# Side-chain changes in a nanobody designed against a bacterial PIN domain-containing protein

Target, a bacterial PIN domain-containing protein: MILLDTHIWIRWLLPTDPLPPTLIEQIEQADAVCISSISCWEATMLEKKQRIALPLPIKDWLEEATQCSNVDVLPITCEISQLSGTLPEHHKDPADRIIIATSIIHDLQLMSLDGYFPDYQELSGRLITR

Starting nanobody, numbered sequentially along the chain: QVQLVESGGGMVQPGGSLRLSCAASGFTVYEYFMSWVRRAPGKGPEWVSYIVAYGSKALYADSVKGRFTISRDNAKNTLYLQMNSLKPEDTALYYCARIEDPAGPFDYWGQGTQVTVSS

Predicted complex (target, then binder):
Amino acid sequence: MILLDTHIWIRWLLPTDPLPPTLIEQIEQADAVCISSISCWEATMLEKKQRIALPLPIKDWLEEATQCSNVDVLPITCEISQLSGTLPEHHKDPADRIIIATSIIHDLQLMSLDGYFPDYQELSGRLITR
Amino acid sequence: QVQLVESGGGMVQPGGSLRLSCAASGFTVYEYFMSWVRRAPGKGPEWVSYIVAYGSKALYADSVKGRFTISRDNAKNTLYLQMNSLKPEDTALYYCARIEDPAGPFDYWGQGTQVTVSS
């Protein structure tokens, strides 16, 4: 099972800055693919701020991009929230910290191209960048 | 030069099926997000479905979900839309499009193929 960060999930499913084919192949071959529920909030904010454009209203697109695309959405639990708050300060964005904590708590491989994620020892051996 | 040619439209009774084809030239269909868009009489364009580049994941408008299937044949460089359980509301001119700008499914269009669903 692979956890996608928000930008990987968006770049897989929208033509905005397409993913390298090698990452797409890994997503296609994975037994299961998931995102954090925080990624749904991030996509909504990106659309609201016109940083991405969707062919559907955001609510309909999210349903297609999650349930209908067989992408599991993992909830933000109290444990995930608490861990995200205590992570080292390599990355300050709350959404990315929640995604990192989700990967740790669920013991998941995390696919991301974020420049700060490699700085986390907690992601050693679980970060997919290629 | 990029060219898209739609075909396979026609008249069909409610509940019937049609398969639309979109033959592409000047580019490789597999390398782009590809879409079907329709325009009903007196209405603006409506997105129907798209398929991701380099993969098999497809997304659908709620109005066609479960009834329509987008696919492609990379050897023939052709995009398809299988339409089942057709309804009068599906009557429209159907276009295939190559998507380069997420805001604009209209970047490259064929001439369209007419689908008419009536008793």

Nothing here is measured: all structures and all effects on binding are a model's predictions.

Variant 1. F33K, in CDR1 of the starting nanobody, gives a large predicted loss. In the parent, Phe33 rests against Leu13, Leu14 and Pro15 of the target, a nonpolar stretch where a helix runs into a loop. With lysine there, the model cannot place the nanobody reliably. The likely cause is that a flexible, charged side chain covers this patch poorly and is costly to remove from water.

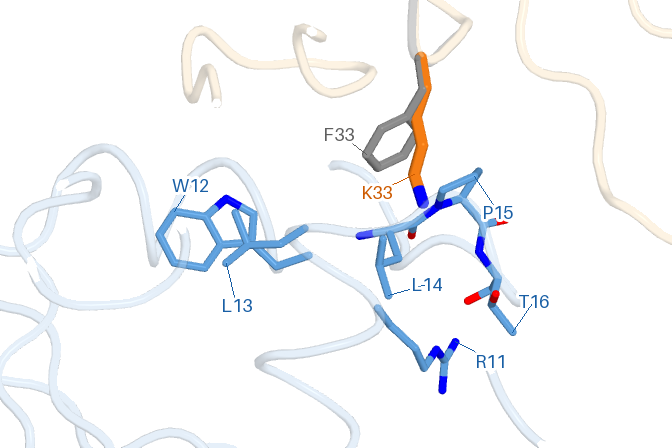
F33K laid onto the parent's pose near target Leu13, Leu14 and Pro15, with the old side chain in gray, the new one in orange and target residues in blue. In every panel, a dashed line is a polar contact in that particular model; the discussion ignores those that don't recur across predictions.

Variant 2. F33Y comes out behind the parent in the prediction. Tyrosine retains the ring that meets target Leu13, Leu14 and Pro15 and adds only a hydroxyl, yet the position of this variant on the target is also uncertain. Together with the lysine result, this suggests that the site prefers a wholly nonpolar side chain.

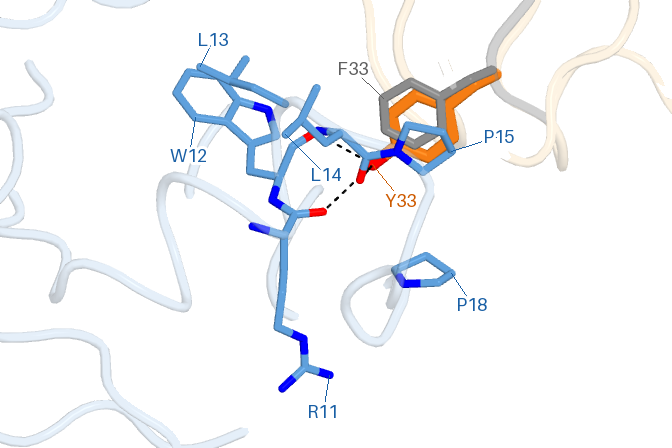
F33Y beside target Trp12, Leu13, Leu14 and Pro15.

Variant 3. With Y54I, in CDR2, predicted affinity falls sharply. The parent's Tyr54 lies against Pro21 and Ile24 on a target helix, whereas the variant yields no dependable complex. Isoleucine is hydrophobic, but it is shorter and branches near the backbone, so it probably cannot supply the reach and flat face of the ring.

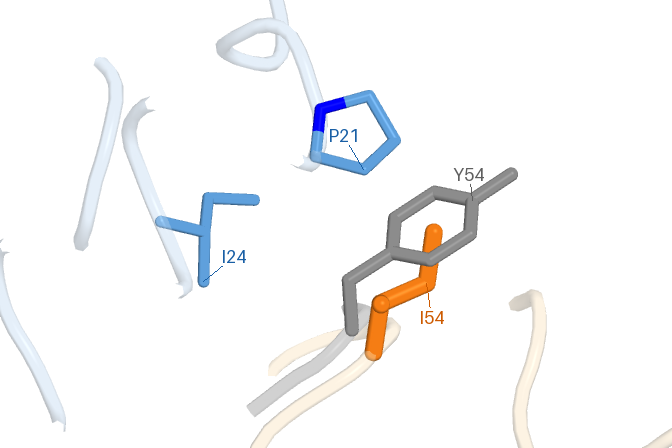
Y54I next to target Pro21 and Ile24.

Variant 4. Y50L, also in CDR2, sends computed binding far down. Tyr50 of the parent touches target Leu13 and Pro55 and forms hydrogen bonds to the Leu13 backbone and to Trp61. A leucine side chain can make neither bond and has no ring to lay against the surface. No trustworthy pose emerges for the variant, so either deficit could be responsible.

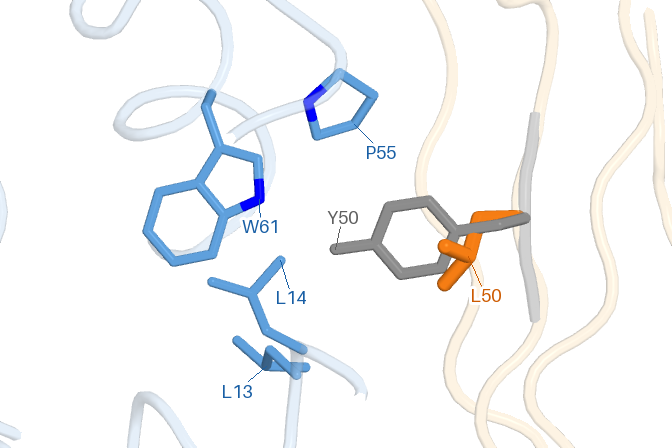
Y50L superimposed on the parent's pose, with target Leu13, Pro55 and Trp61.

Variant 5. The CDR2 change V52F produces a large predicted loss. Val52 makes a compact nonpolar contact with target Leu13, which several other nanobody side chains also surround. The phenylalanine variant has no well-defined binding mode. A plausible reading is that a rigid ring needs more room than this crowded spot offers.

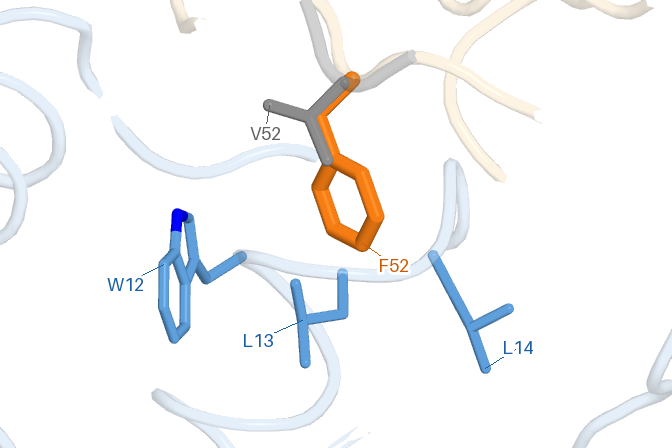
V52F laid onto the parent's pose beside target Trp12, Leu13 and Leu14.

Variant 6. G55D, in the CDR2 loop, comes out far behind in the prediction. Gly55 only grazes target Ile24 and Glu28, and the model finds no convincing placement once it is replaced. Aspartate would bring a negative charge close to the target's Glu28. It may also crowd the helix or disturb a turn that depends on the flexibility of glycine. The starting design remains the parent.

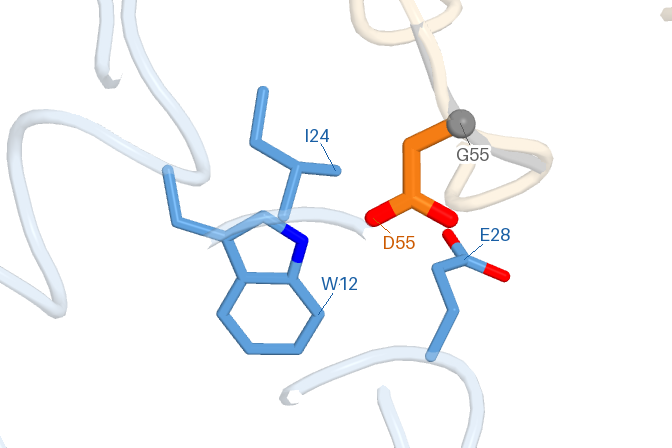
G55D superimposed on the parent's pose, with target Trp12, Ile24 and Glu28.

Variant 7. With P102F, in CDR3, predicted affinity rises sharply. Pro102 contacts only Pro15 of the target, while Phe102 keeps that contact and extends to Leu14, Ala53 and Pro55. The ring thus spans nonpolar residues from two target loops, and the gain probably comes from covering surface that proline leaves open. This variant becomes the parent.

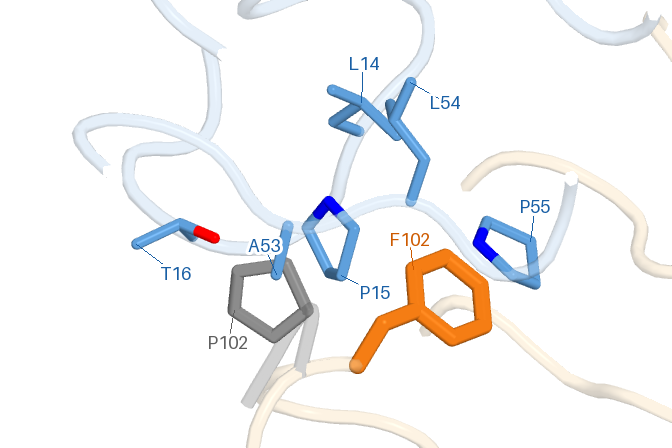
P102F among target Leu14, Pro15, Ala53 and Pro55.

Variant 8. F102L brings a predicted loss against the new parent. Leucine still meets target Pro15 and Pro55, but it gives up the contacts that phenylalanine makes with Leu14 and Ala53. Proline, leucine and phenylalanine are all nonpolar, so the advantage of the aromatic ring appears to lie in how much of the patch it covers. Phe102 stays.

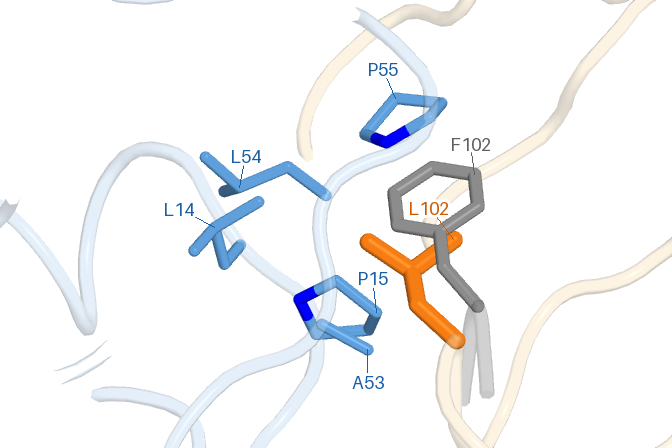
F102L with target Leu14, Pro15, Ala53 and Pro55.

Variant 9. Computed binding goes up with V52I in CDR2. Valine touches only Leu13 of the target, and isoleucine, one carbon larger, reaches Trp12 as well. Set beside V52F, this points to a small space that accepts a modest aliphatic extension but has no room for a ring. Ile52 is carried forward with Phe102.

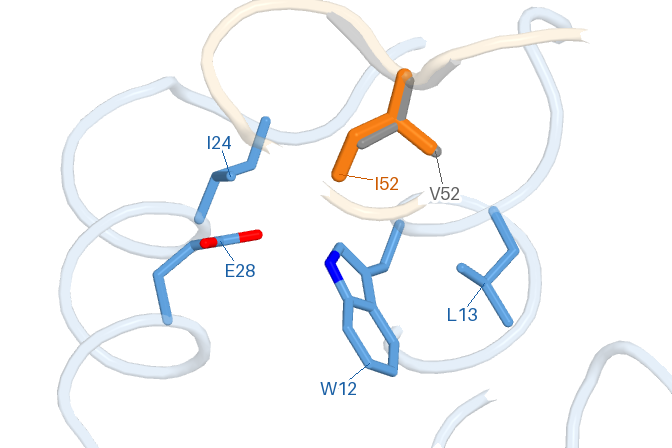
V52I next to target Trp12 and Leu13.

Variant 10. D107N, in CDR3, comes out ahead in the prediction. Neither aspartate nor asparagine makes a lasting contact with the target, and the one difference elsewhere is that the nanobody's Phe102 no longer touches target Ala53. The contacts therefore do not explain the gain. Removing a negative charge might ease the approach to a site with several acidic residues, or alter how CDR3 sits, but both ideas are conjecture. The parent now carries V52I/P102F/D107N.

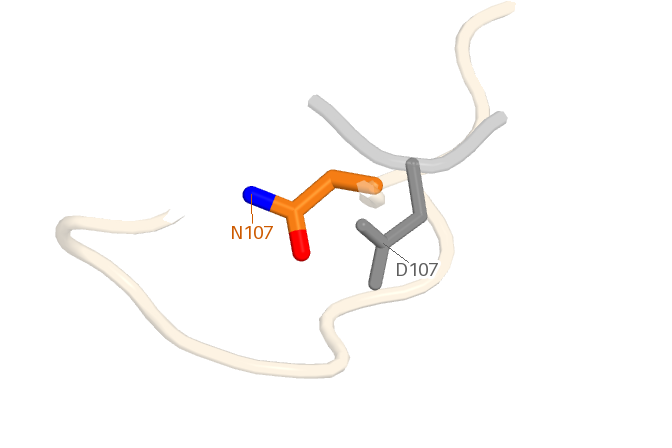
D107N on the nanobody, with no target residue near enough to be drawn.

Variant 11. G55R leads to a large predicted loss. Where glycine hardly meets the target, arginine lies against Trp12, Ile24 and Glu28, and the nanobody's Lys57 gains a hydrogen bond to the backbone of target Cys68. However, neighboring Ser56 loses both its backbone and side-chain hydrogen bonds to target Glu28, and Lys57 parts from target Trp12. Since side chains of either charge fare badly at position 55, the requirement is more likely one of space or loop shape than of charge.

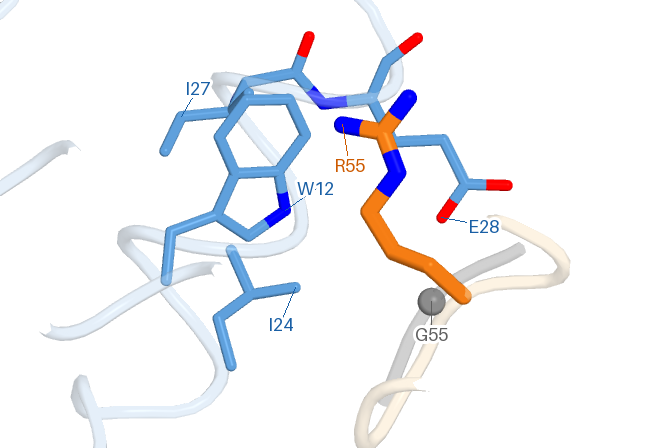
G55R beside target Trp12, Ile24, Ile27 and Glu28.

Variant 12. K57L, in CDR2, leaves predicted affinity about the same. Lys57 lies along target Trp12, Leu13 and Ser69 and donates a hydrogen bond to the Ser69 backbone. Leucine touches the same residues without that bond. This suggests that lysine contributes mainly through its hydrocarbon stem, or that leucine's nonpolar contact offsets the missing bond. The parent keeps Lys57.

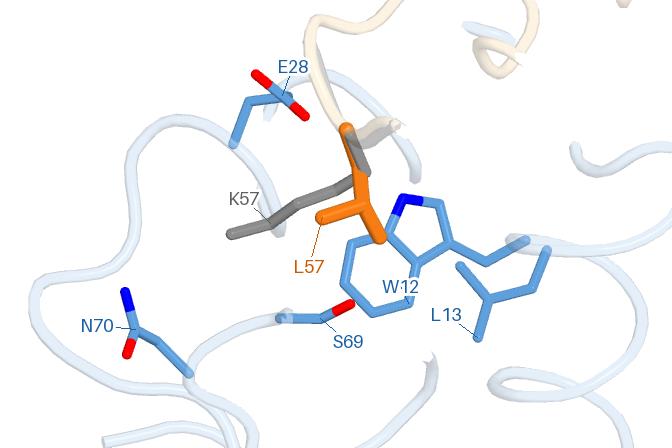
K57L with target Trp12, Leu13 and Ser69.

Variant 13. Predicted affinity falls with K57F. Phenylalanine remains against target Leu13 and Ser69 but loses the Trp12 contact along with the hydrogen bond. Elsewhere, the nanobody's Phe102 regains target Ala53, and its Asp62 is no longer close to the like-charged target Asp60, yet these shifts do not compensate. Because leucine gives up the same hydrogen bond at no evident cost, the ring's poorer fit against the target's Trp12 is the likelier cause.

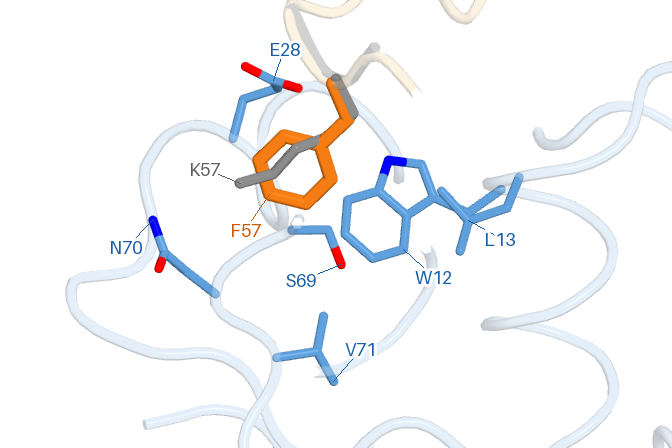
K57F near target Trp12, Leu13, Ser69 and Asn70.

Variant 14. L59W, at the end of CDR2, falls far behind the parent in the prediction. Leu59 sits against Trp61 and Glu64 on a target helix, and tryptophan retains only the Glu64 contact. The disturbance spreads through the nanobody: Tyr50 loses its hydrogen bond to target Trp61, Tyr60 its backbone hydrogen bond to target Glu64, and Lys57 its contact with target Leu13. The nanobody's Asp62 also comes near the negative charge of Glu64. The indole seems too bulky to fit without displacing its neighbors.

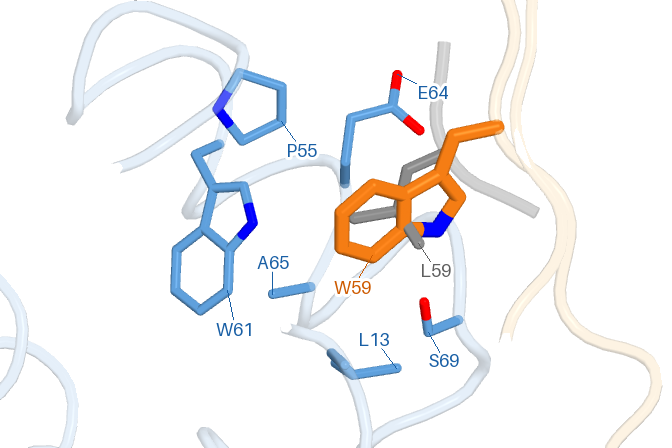
L59W beside target Leu13, Trp61 and Glu64.

Variant 15. Computed binding goes down with Y50V. Valine preserves the contact that Tyr50 makes with target Pro55, but the hydrogen bonds to the target's Leu13 backbone and Trp61 disappear. New CDR3 contacts, from Asp101 to target Thr16 and from Phe102 to target Ala53, do not make up the difference. Both aliphatic replacements at position 50 give predicted losses, though from different parents, which is consistent with a need for the tyrosine hydroxyl and the ring that positions it.

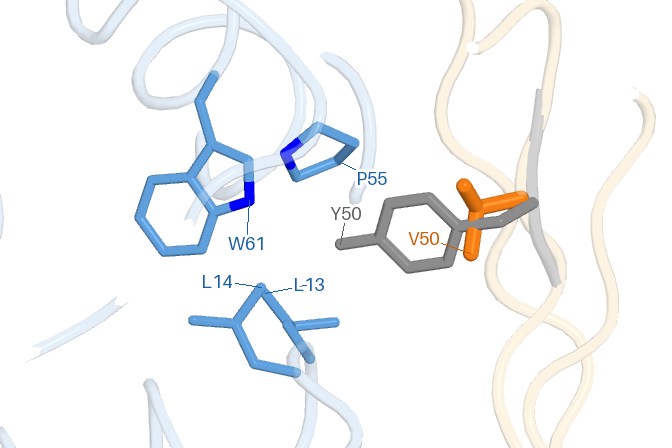
Y50V with target Leu13, Leu14, Pro55 and Trp61.

Variant 16. K57M comes out roughly level with the parent in the prediction. Methionine keeps lysine's contacts with target Trp12, Leu13 and Ser69 and drops the hydrogen bond, while the nanobody's Asp101 picks up target Thr16. As with leucine, a nonaromatic chain that still reaches Trp12 appears sufficient, with or without a positive charge. The change is not carried forward.

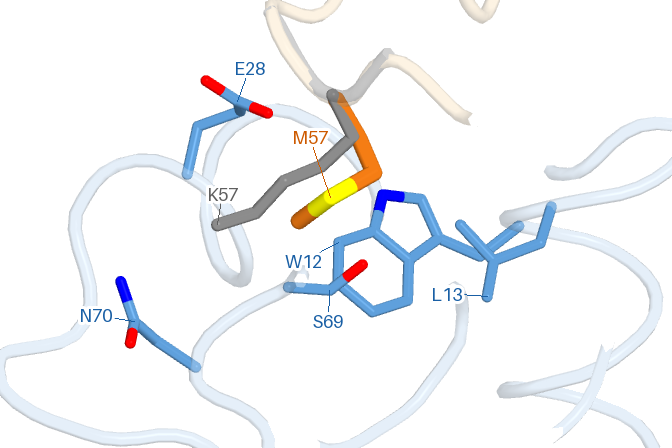
K57M next to target Trp12, Leu13 and Ser69.

Variant 17. For L59K the predicted loss is large. Lysine stays in touch with target Glu64 and forms a hydrogen bond to target Ser69, but it gives up leucine's contact with Trp61. Tryptophan at this position loses the same contact. The shared result suggests that a snug nonpolar fit against the target's Trp61 matters more than an added polar interaction, even beside an acidic residue.

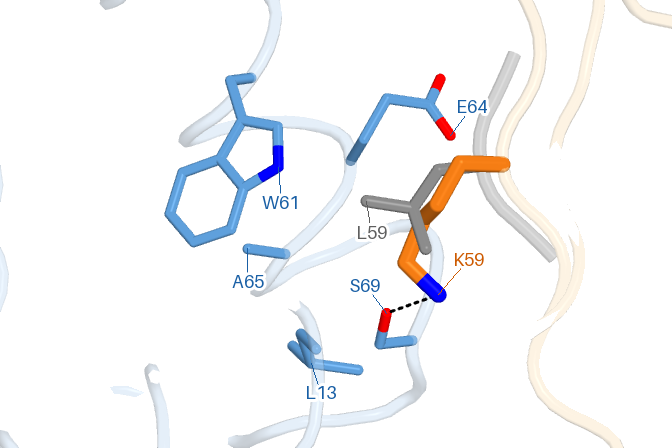
L59K among target Trp61, Glu64, Ala65 and Ser69.

The best design of the series is V52I/P102F/D107N. It comes out far ahead of the starting nanobody in the prediction, and its interface is modelled with confidence.

Final sequence: QVQLVESGGGMVQPGGSLRLSCAASGFTVYEYFMSWVRRAPGKGPEWVSYIIAYGSKALYADSVKGRFTISRDNAKNTLYLQMNSLKPEDTALYYCARIEDFAGPFNYWGQGTQVTVSS

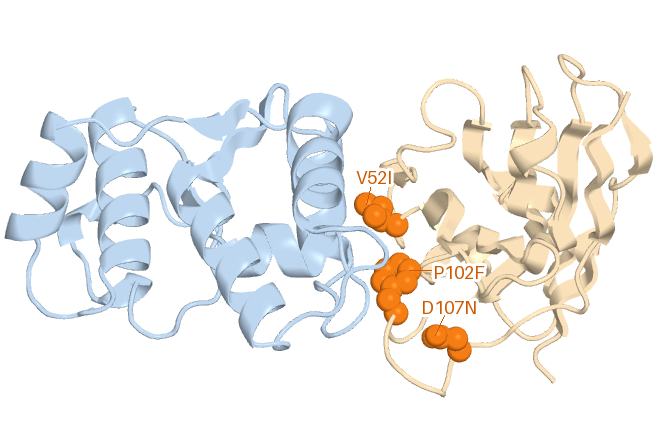
The whole final complex, with the target in pale blue, the nanobody in pale orange and the side chains of Ile52, Phe102 and Asn107 as orange spheres.

Against this target, the predictions favor a binder that covers the nonpolar stretch from Trp12 to Pro15 and the nearby Pro55 and Trp61 with side chains of closely matched size. On the nanobody, that means phenylalanine at positions 33 and 102, isoleucine at 52 and leucine at 59. Tyrosine is preferred at 50, where it makes hydrogen bonds, and at 54, where it covers target Pro21 and Ile24. Position 57 accepts lysine, leucine or methionine, all of which reach target Trp12. Asparagine is favored over aspartate at 107 despite making no steady contact.

Polar contacts border this core in the model. The nanobody's Ser56 bonds to target Glu28, its Tyr60 backbone bonds to target Glu64, and its Lys65 forms salt bridges with target Glu63 and Glu64. These nanobody positions are not varied, so their individual worth is untested.

The predictions disfavor lysine at 33 or 59, an added hydroxyl at 33, aliphatic replacements for the rings at 50, 54 and 102, and aromatic bulk at 52, 57 or 59. Position 55 is best left as glycine. A larger side chain brings a predicted gain where it extends over nonpolar surface while leaving the neighboring hydrogen bonds intact.